# Substitutions in a minibinder against a winged helix domain

The target is a winged helix DNA-binding domain from Actinomycetes.

Target sequence: MNPPAGELDPVIHAQARLRVVSTLAALNTGDQIAFTRLQNLLDMTPGNLITHLRKLEASEYITSAKRGSATYLALTTQGRSAFEQYVRTLRTLLQPAVDPDDEPTERRRS

The site is mostly helical, with nonpolar side chains lying among arginines and other polar groups. A 76-residue minibinder faces it with two helices.

Starting binder sequence: PPEFTLAEVRRMRRDAQRRHVRQLVEAFEDFVRAFAAAGGGGKDAAQREYWRRVNAIFDQAERDRAELDRLTREAQ

A model of the two together, with the target as the first chain:
């Protein structure tokens, strides 16, 4: 599911989650990263990271898998597509546009 | 008495939002270049620099948003 044009994906456009998604997107497709590795890279508490990972998982942007006592994380195809769209939307928002809310100064109204 | 009108605060809010978006695009583009050029441990350094910039942008954006929300309330 893609957000409308000009609208930033609120799951990705968040301080912690953008950092998580960007880190996972830098991996090769199919690669995983251990939770503890990701936690150390992001310098986050485990609880804070878990909260954000649950939100990403709920949107199907990441998957997790257990191997013994360790949890490994990867970006899904849907998550990668959503992140690429997020970057495109950022670039679109930088293009000049006529703003219908631009108005004269208040001095002319007093 | 309010320092700014609602129309002025709306313009300030848009200017701040455009500035924050520009900073995010620049940080990401710099990251992509640095990450692609880096070997080994340099990739970790590129990621940490990118996260430092992202954190700073979001922290400032929240401070700007809070101030603009205050100015909006004062102008109402």
């Amino acid at each position: 599911m893609n957000p409308p044009a000009g609208e930033l994906d609120p799951v990705i456009h968040a301080q912690a989650r953008l950092r998580v998604v960007s880190t996972l997107a830098a991996l090769n497709t199919g690669d995983q990263i251990a939770f503890t590795r990701l936690q150390n890279l992001l310098d986050m508490t485990p609880g804070n990271l878990i909260t954000h990972l649950r939100k990403l998982e709920a949107s199907e942007y990441i998957t997790s898998a257990k191997r013994g006592s360790a949890t490994y994380l990867a970006l899904t195809t849907q998550g990668r597509s959503a992140f690429e769209q997020y970057v495109r939307t950022l670039r679109t928002l930088l293009q000049p546009a006529v703003d219908p809310d631009d108005e004269p100064t208040e001095r002319r109204r007093s | 008495p309010p320092e700014f009108t609602l129309a002025e605060v709306r313009r300030m809010r848009r200017d701040a939002q455009r500035r924050h978006v520009r900073q995010l695009v620049e940080a990401f583009e710099d990251f992509v270049r640095a990450f692609a050029a880096a070997g080994g441990g340099g990739k970790d350094a590129a990621q940490r620099e990118y996260w430092r910039r992202v954190n700073a942008i979001f922290d400032q954006a929240e401070r700007d948003r809070a101030e603009l929300d205050r100015l909006t309330r004062e102008a109402q």

Binder helix 1 lies mainly against target F83, V87, L90, R91, L93 and L94. Binder helix 2 meets the target stretch from A14 to T23, along with R37, L41 and L42.

All structures here are modelled, and every verdict on binding is a prediction drawn from them, not a measurement. Each mutant is made from the parent, meaning the best design so far, and replaces it only if it ranks higher. Substitutions are always in the binder.

## R10Y and N55H

Binder R10, in helix 1, has no steady contact with the target. N55, in helix 2, hydrogen-bonds to target Q15 and R19 and rests against R19. Verdict on R10Y with N55H?

Result: Predicted to be neutral, so the parent stays. Y10 makes no lasting contact, while H55 bonds to and leans on target Q15 but leaves R19. Closer packing with Q15 may offset that loss.

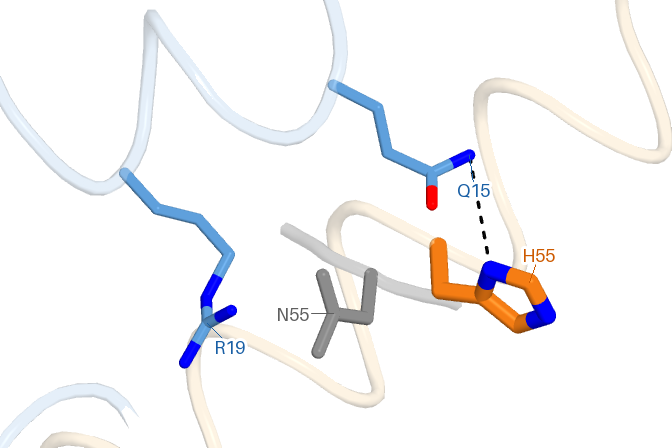
N55H beside target Q15 and R19, with the old side chain gray, the new one orange and target residues blue. Throughout, dashed lines are the polar contacts of just the one model drawn; the discussion ignores those that don't recur across predictions.

## F58L

Binder F58, in helix 2, sets its ring against target A14, Q15 and L18. Does F58L tend to improve or spoil binding?

Result: It tends to spoil predicted binding. The mutant cannot be placed reliably on the target, so its contacts are unknown. Leucine is also nonpolar, which suggests that the ring's size or shape matters.

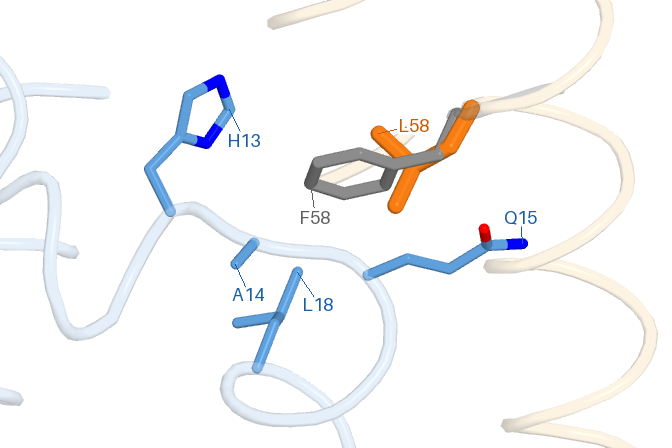
F58L beside target H13, A14, Q15 and L18.

## R10M and F58V

Binder R10 holds nothing on the target steadily, whereas F58 touches target A14, Q15 and L18. What is the verdict on R10M with F58V?

Result: Unfavourable, with weaker predicted binding and no dependable model of the complex. Losing the ring is the likelier cause, though this pair alone cannot separate the substitutions.

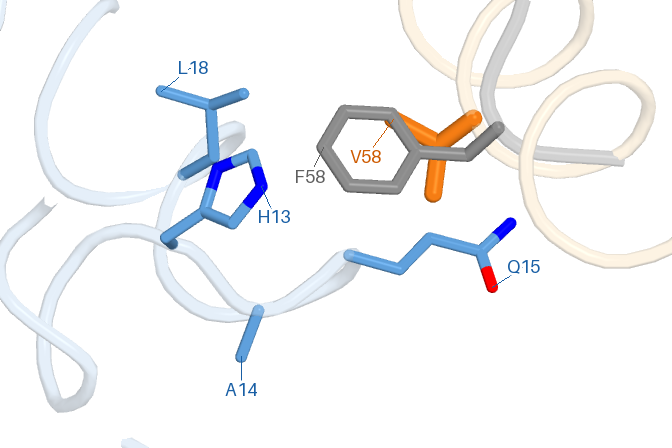
F58V with target H13, A14, Q15 and L18.

## F58V

Here valine replaces the binder ring lying on target A14, Q15 and L18, and binder R10 is left alone. What is the net effect of F58V?

Result: A net loss in predicted binding, again with uncertain placement. F58V is therefore enough to do harm, probably because a short, branched side chain cannot cover the same surface.

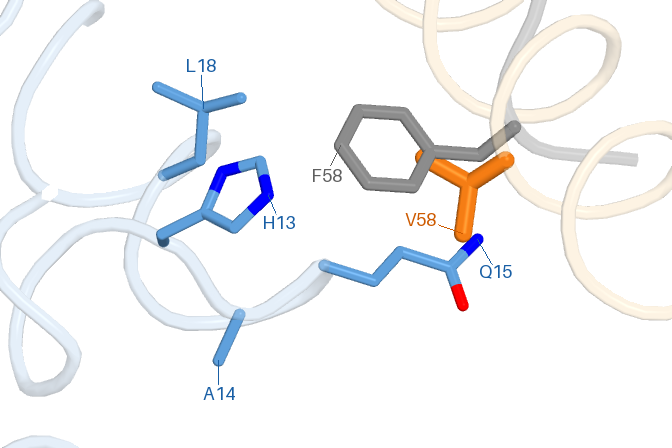
F58V near target H13, A14, Q15 and L18.

## N55I

The amide of binder N55 hydrogen-bonds to target Q15 and R19. Does the N55I mutant lose or gain affinity relative to the parent?

Result: It is predicted to lose affinity, and no trustworthy arrangement emerges. Unlike asparagine and histidine, isoleucine has no side-chain hydrogen-bonding group, which may explain its poorer showing beside these polar residues.

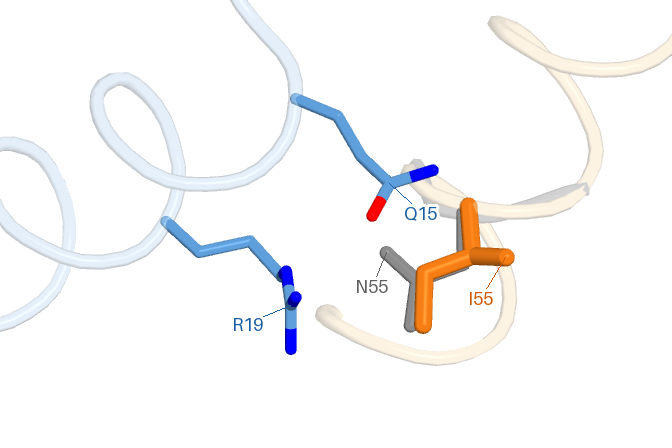
N55I beside target Q15 and R19.

## L24K

Binder L24, in helix 1, only grazes target H13, L18, Y86 and L90. Is binding better after L24K, or not?

Result: No, it is predicted to be worse. The model gives no reliable contacts, but a charged group is plausibly costly in these largely nonpolar surroundings.

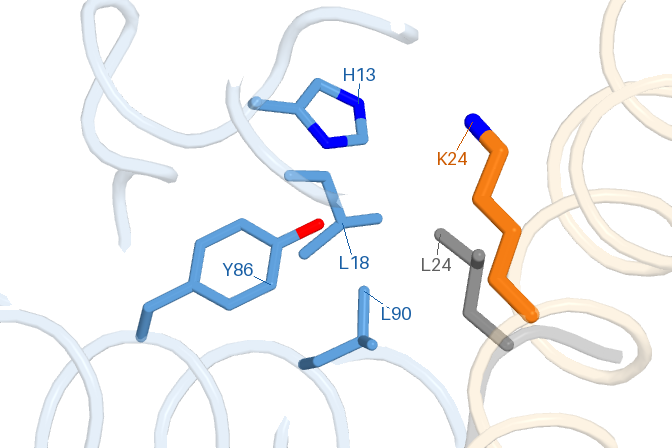
L24K among target H13, L18, Y86 and L90.

## A7R and V25L

Both positions lie in binder helix 1. A7 has no regular partner on the target, and V25 touches target L90 and L94. Verdict on A7R with V25L?

Result: Predicted to be highly beneficial, and this mutant becomes the parent. L25 lies against target R91 and L94, while R7 makes no steady contact. Leucine's longer reach probably improves the packing, although neither substitution is tested alone.

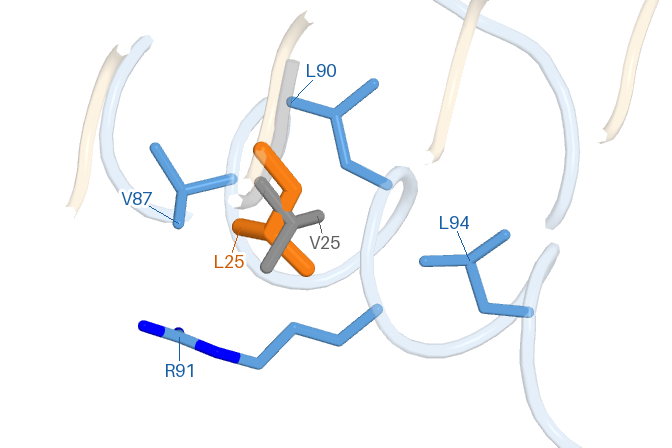
V25L beside target V87, L90, R91 and L94.

## L24I and L25F

In the new parent, binder L24 touches target L90, and binder L25 touches target R91 and L94. Does L24I with L25F tend to improve or spoil binding?

Result: It is predicted to spoil it badly. I24 keeps target L90 and F25 spreads over V87, L90, R91 and L94, but binder E29 loses its salt bridge to target R91. The ring may crowd that arginine, and isoleucine may share the blame.

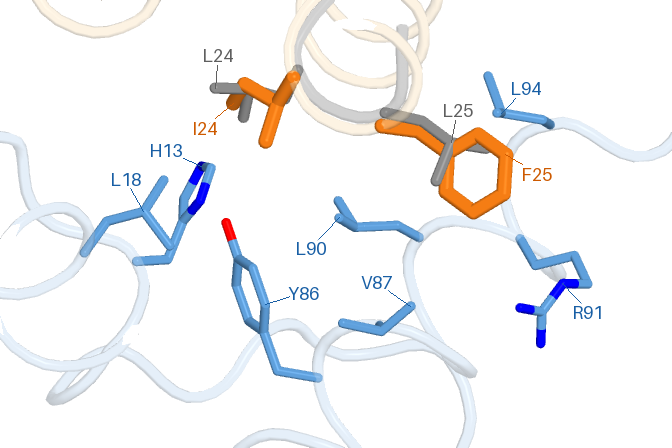
L24I and L25F with target H13, L18, Y86, V87, L90, R91 and L94.

## R10Q and L25Y

Binder R10 just brushes target D101, and binder L25 rests on target R91 and L94. What is the verdict on R10Q with L25Y?

Result: Unfavourable, with far weaker predicted binding. Q10 has no steady partner. Y25 touches target V87, L90, R91 and L94 and hydrogen-bonds to R91, yet the salt bridge from binder E29 disappears again. An aromatic ring here seems to cost more than its added contacts repay.

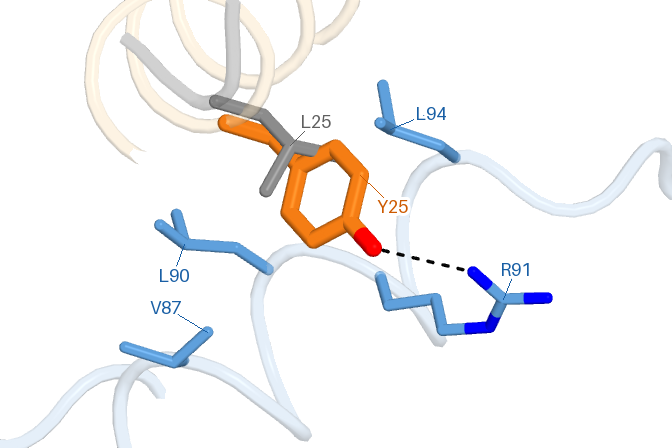
L25Y beside target V87, L90, R91 and L94.

## F58Y

In this parent, binder F58 nestles against target H13, A14, Q15 and L18. What is the net effect of adding a hydroxyl through F58Y?

Result: A large net loss in predicted binding. Y58 hydrogen-bonds to target H13 and the A14 backbone but leaves L18. Binder F28 and Q47 pick up target S22 and L41 respectively, while binder W51 loses its hold on target T23 and L41. Accommodating the hydroxyl may unsettle the rest of helix 2.

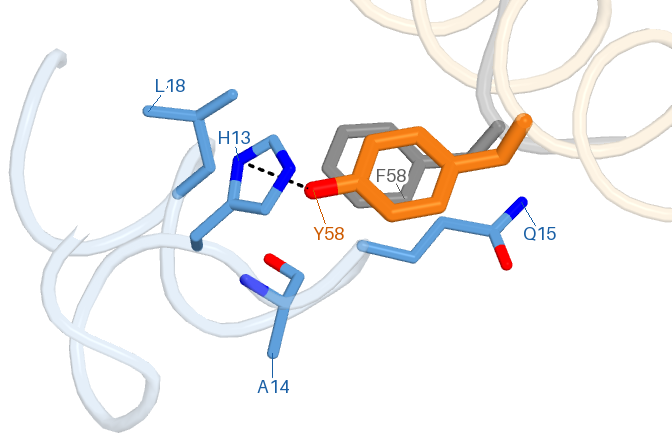
F58Y beside target H13, A14, Q15 and L18.

## L25Q

Binder L25 offers a nonpolar surface to target R91 and L94. Does the L25Q mutant lose or gain affinity?

Result: It loses a great deal of predicted affinity. Q25 touches only target L94, and a hydrogen bond from binder D59 to target Q15 also goes. A polar amide is probably a poor match for this greasy patch.

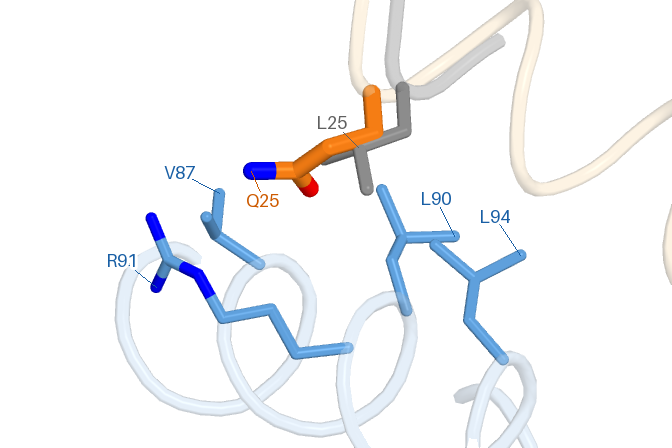
L25Q beside target V87, L90, R91 and L94.

## F28Y

Binder F28, in helix 1, sits against target F83 and V87. Is binding better after F28Y, or not?

Result: Yes, it is predicted to be better, and Y28 joins the parent. The ring still meets target F83 and V87 with no new hydrogen bond, so the contacts do not explain the gain.

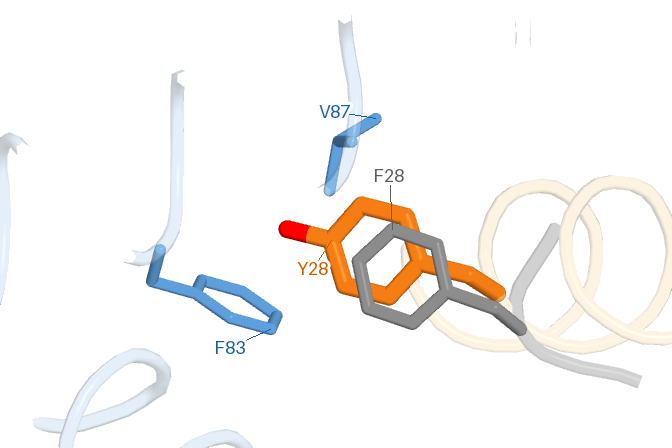
F28Y beside target F83 and V87.

## V21L

Binder V21, in helix 1, tucks against target L90, L93 and L94. Verdict on V21L?

Result: Neutral in the prediction, so valine stays. L21 keeps those neighbours and also reaches target L8. This leucine cluster appears to accept either aliphatic side chain.

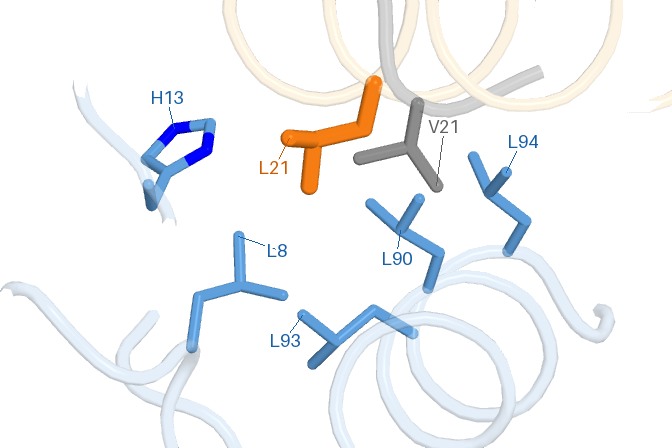
V21L among target L8, H13, L90, L93 and L94.

## D44N and F58N

In binder helix 2, D44 forms a salt bridge with target R37, and F58 covers target H13, A14, Q15 and L18. Does D44N with F58N tend to improve or spoil binding?

Result: It severely spoils predicted binding. The binder shifts, N44 trades the salt bridge for a hydrogen bond to target N40, and N58 finds no lasting partner. Binder L25, W51 and V54 lose target L90, L42 and L18 respectively. Removing the ring probably contributes, as may removing the charge.

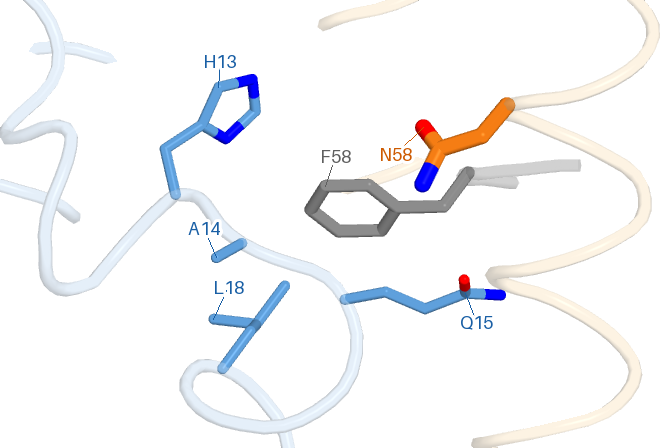
F58N beside target H13, A14, Q15 and L18.

## R11N and L24K

Binder R11, in helix 1, makes no consistent target contact, while L24 leans on target L90. What is the verdict on R11N with L24K?

Result: Unfavourable, with much weaker binding expected. N11 remains unengaged, and K24 exchanges target L90 for packing and a hydrogen bond with H13. Since L24K alone also harms the starting design, the new bond probably fails to repay the loss of nonpolar contact.

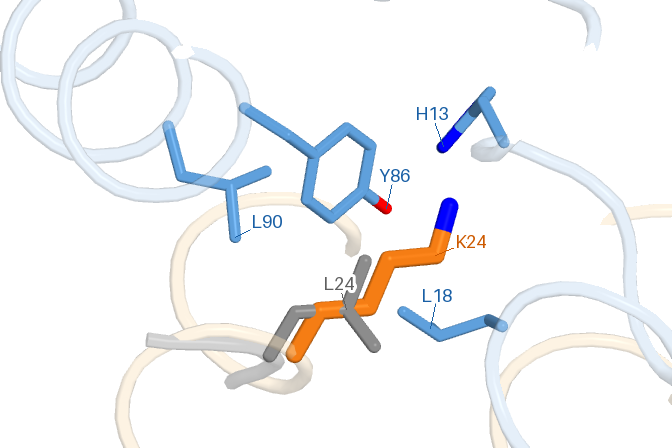
L24K with target H13, L18, Y86 and L90.

## L25Q alongside Y28

In the parent carrying Y28, binder L25 contacts target L90 and R91. What is the net effect of L25Q in this setting?

Result: A large net loss in predicted binding. Q25 still reaches target R91 and L94, which suggests that the trouble lies in its polarity more than its length.

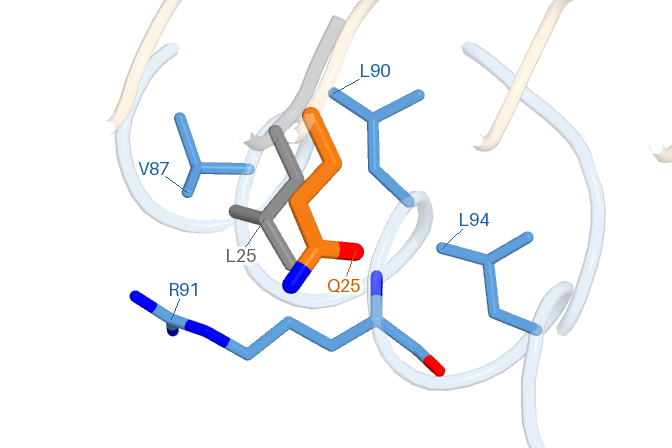
L25Q near target V87, L90, R91 and L94.

## L25A

Alanine trims binder L25, which lies on target L90 and R91, to a methyl group. Does the L25A mutant lose or gain affinity?

Result: Its computed affinity falls sharply. A25 touches only target L94, while binder V21 loses target L94 and binder F31 loses target A26. Alanine seems too small to keep helix 1 well seated.

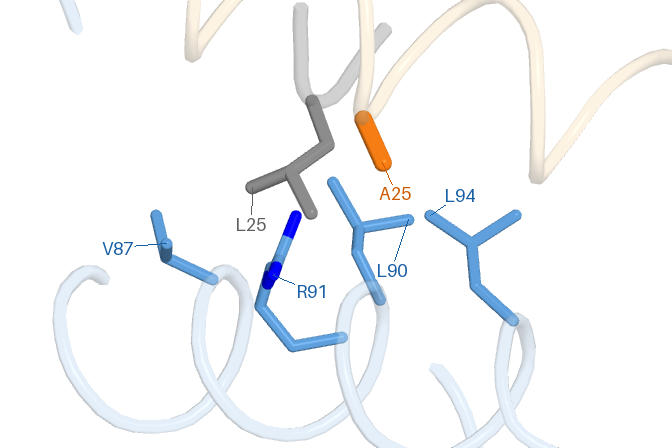
L25A beside target V87, L90, R91 and L94.

## W51Y

Binder W51, in helix 2, fits among target R19, T23, L41 and L42, hydrogen-bonding to T23 and the R19 backbone. Is binding better after W51Y, or not?

Result: Better, according to the prediction, and Y51 is carried forward. It keeps the bond to target T23 and the packing with R19, L41 and L42, but not the backbone bond. Binder Y50 gains a hydrogen bond to target S22, while binder V54 loses target L18. The smaller ring may let its neighbours settle more favourably.

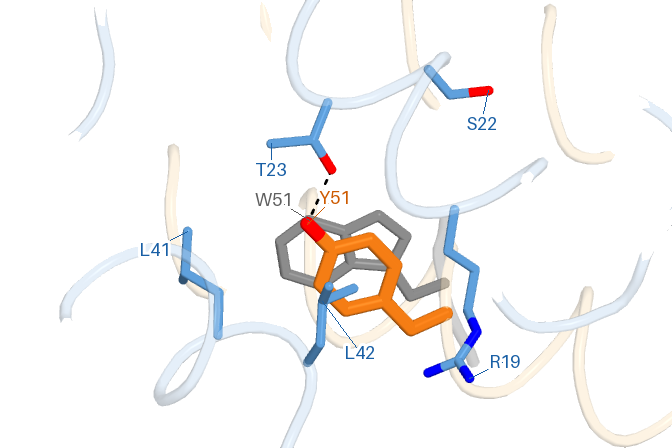
W51Y among target R19, S22, T23, L41 and L42.

## Q17F

Binder Q17, in helix 1, has no persistent contact with the target. Verdict on Q17F?

Result: Predicted to be neutral, so the parent stays. F17 reaches target L8 and L93, but these contacts may be too peripheral to add much.

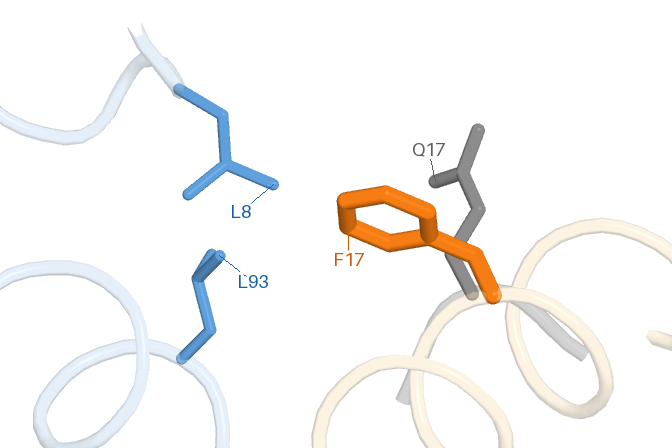
Q17F beside target L8 and L93.

## The best design

The best design carries A7R, V25L, F28Y and W51Y. Its predicted binding is far better than the starting design's, and its interface is modelled with confidence.

Final binder sequence: PPEFTLREVRRMRRDAQRRHVRQLLEAYEDFVRAFAAAGGGGKDAAQREYYRRVNAIFDQAERDRAELDRLTREAQ

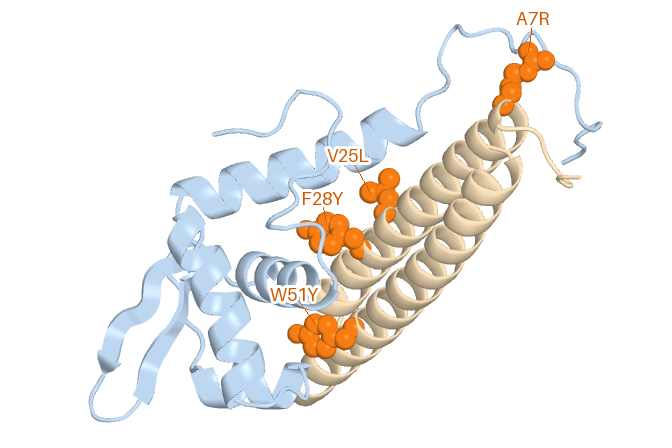
The final complex, with the target pale blue, the binder pale orange and side chains that differ from the start as orange spheres.

## What this target wants from a binder

On binder helix 1, the predictions favour medium-sized aliphatic side chains facing target L90 to L94: valine or leucine at 21, and leucine at 24 and 25. Designs with alanine, glutamine or an aromatic ring at 25, or lysine at 24, fare poorly. Tyrosine is preferred to phenylalanine at 28, against target F83 and V87.

On binder helix 2, they favour tyrosine over tryptophan at 51, a hydrogen-bonding side chain at 55 near target Q15, and phenylalanine at 58. Every mutant with a smaller or more polar residue at 58 ranks lower.

The best design also keeps the salt bridges from binder E29 to target R91 and from binder D44 to target R37, though neither is tested in isolation. Overall, the predictions favour matching each side chain's size and polarity to its patch, and avoiding new contacts that come at the expense of established packing or salt bridges.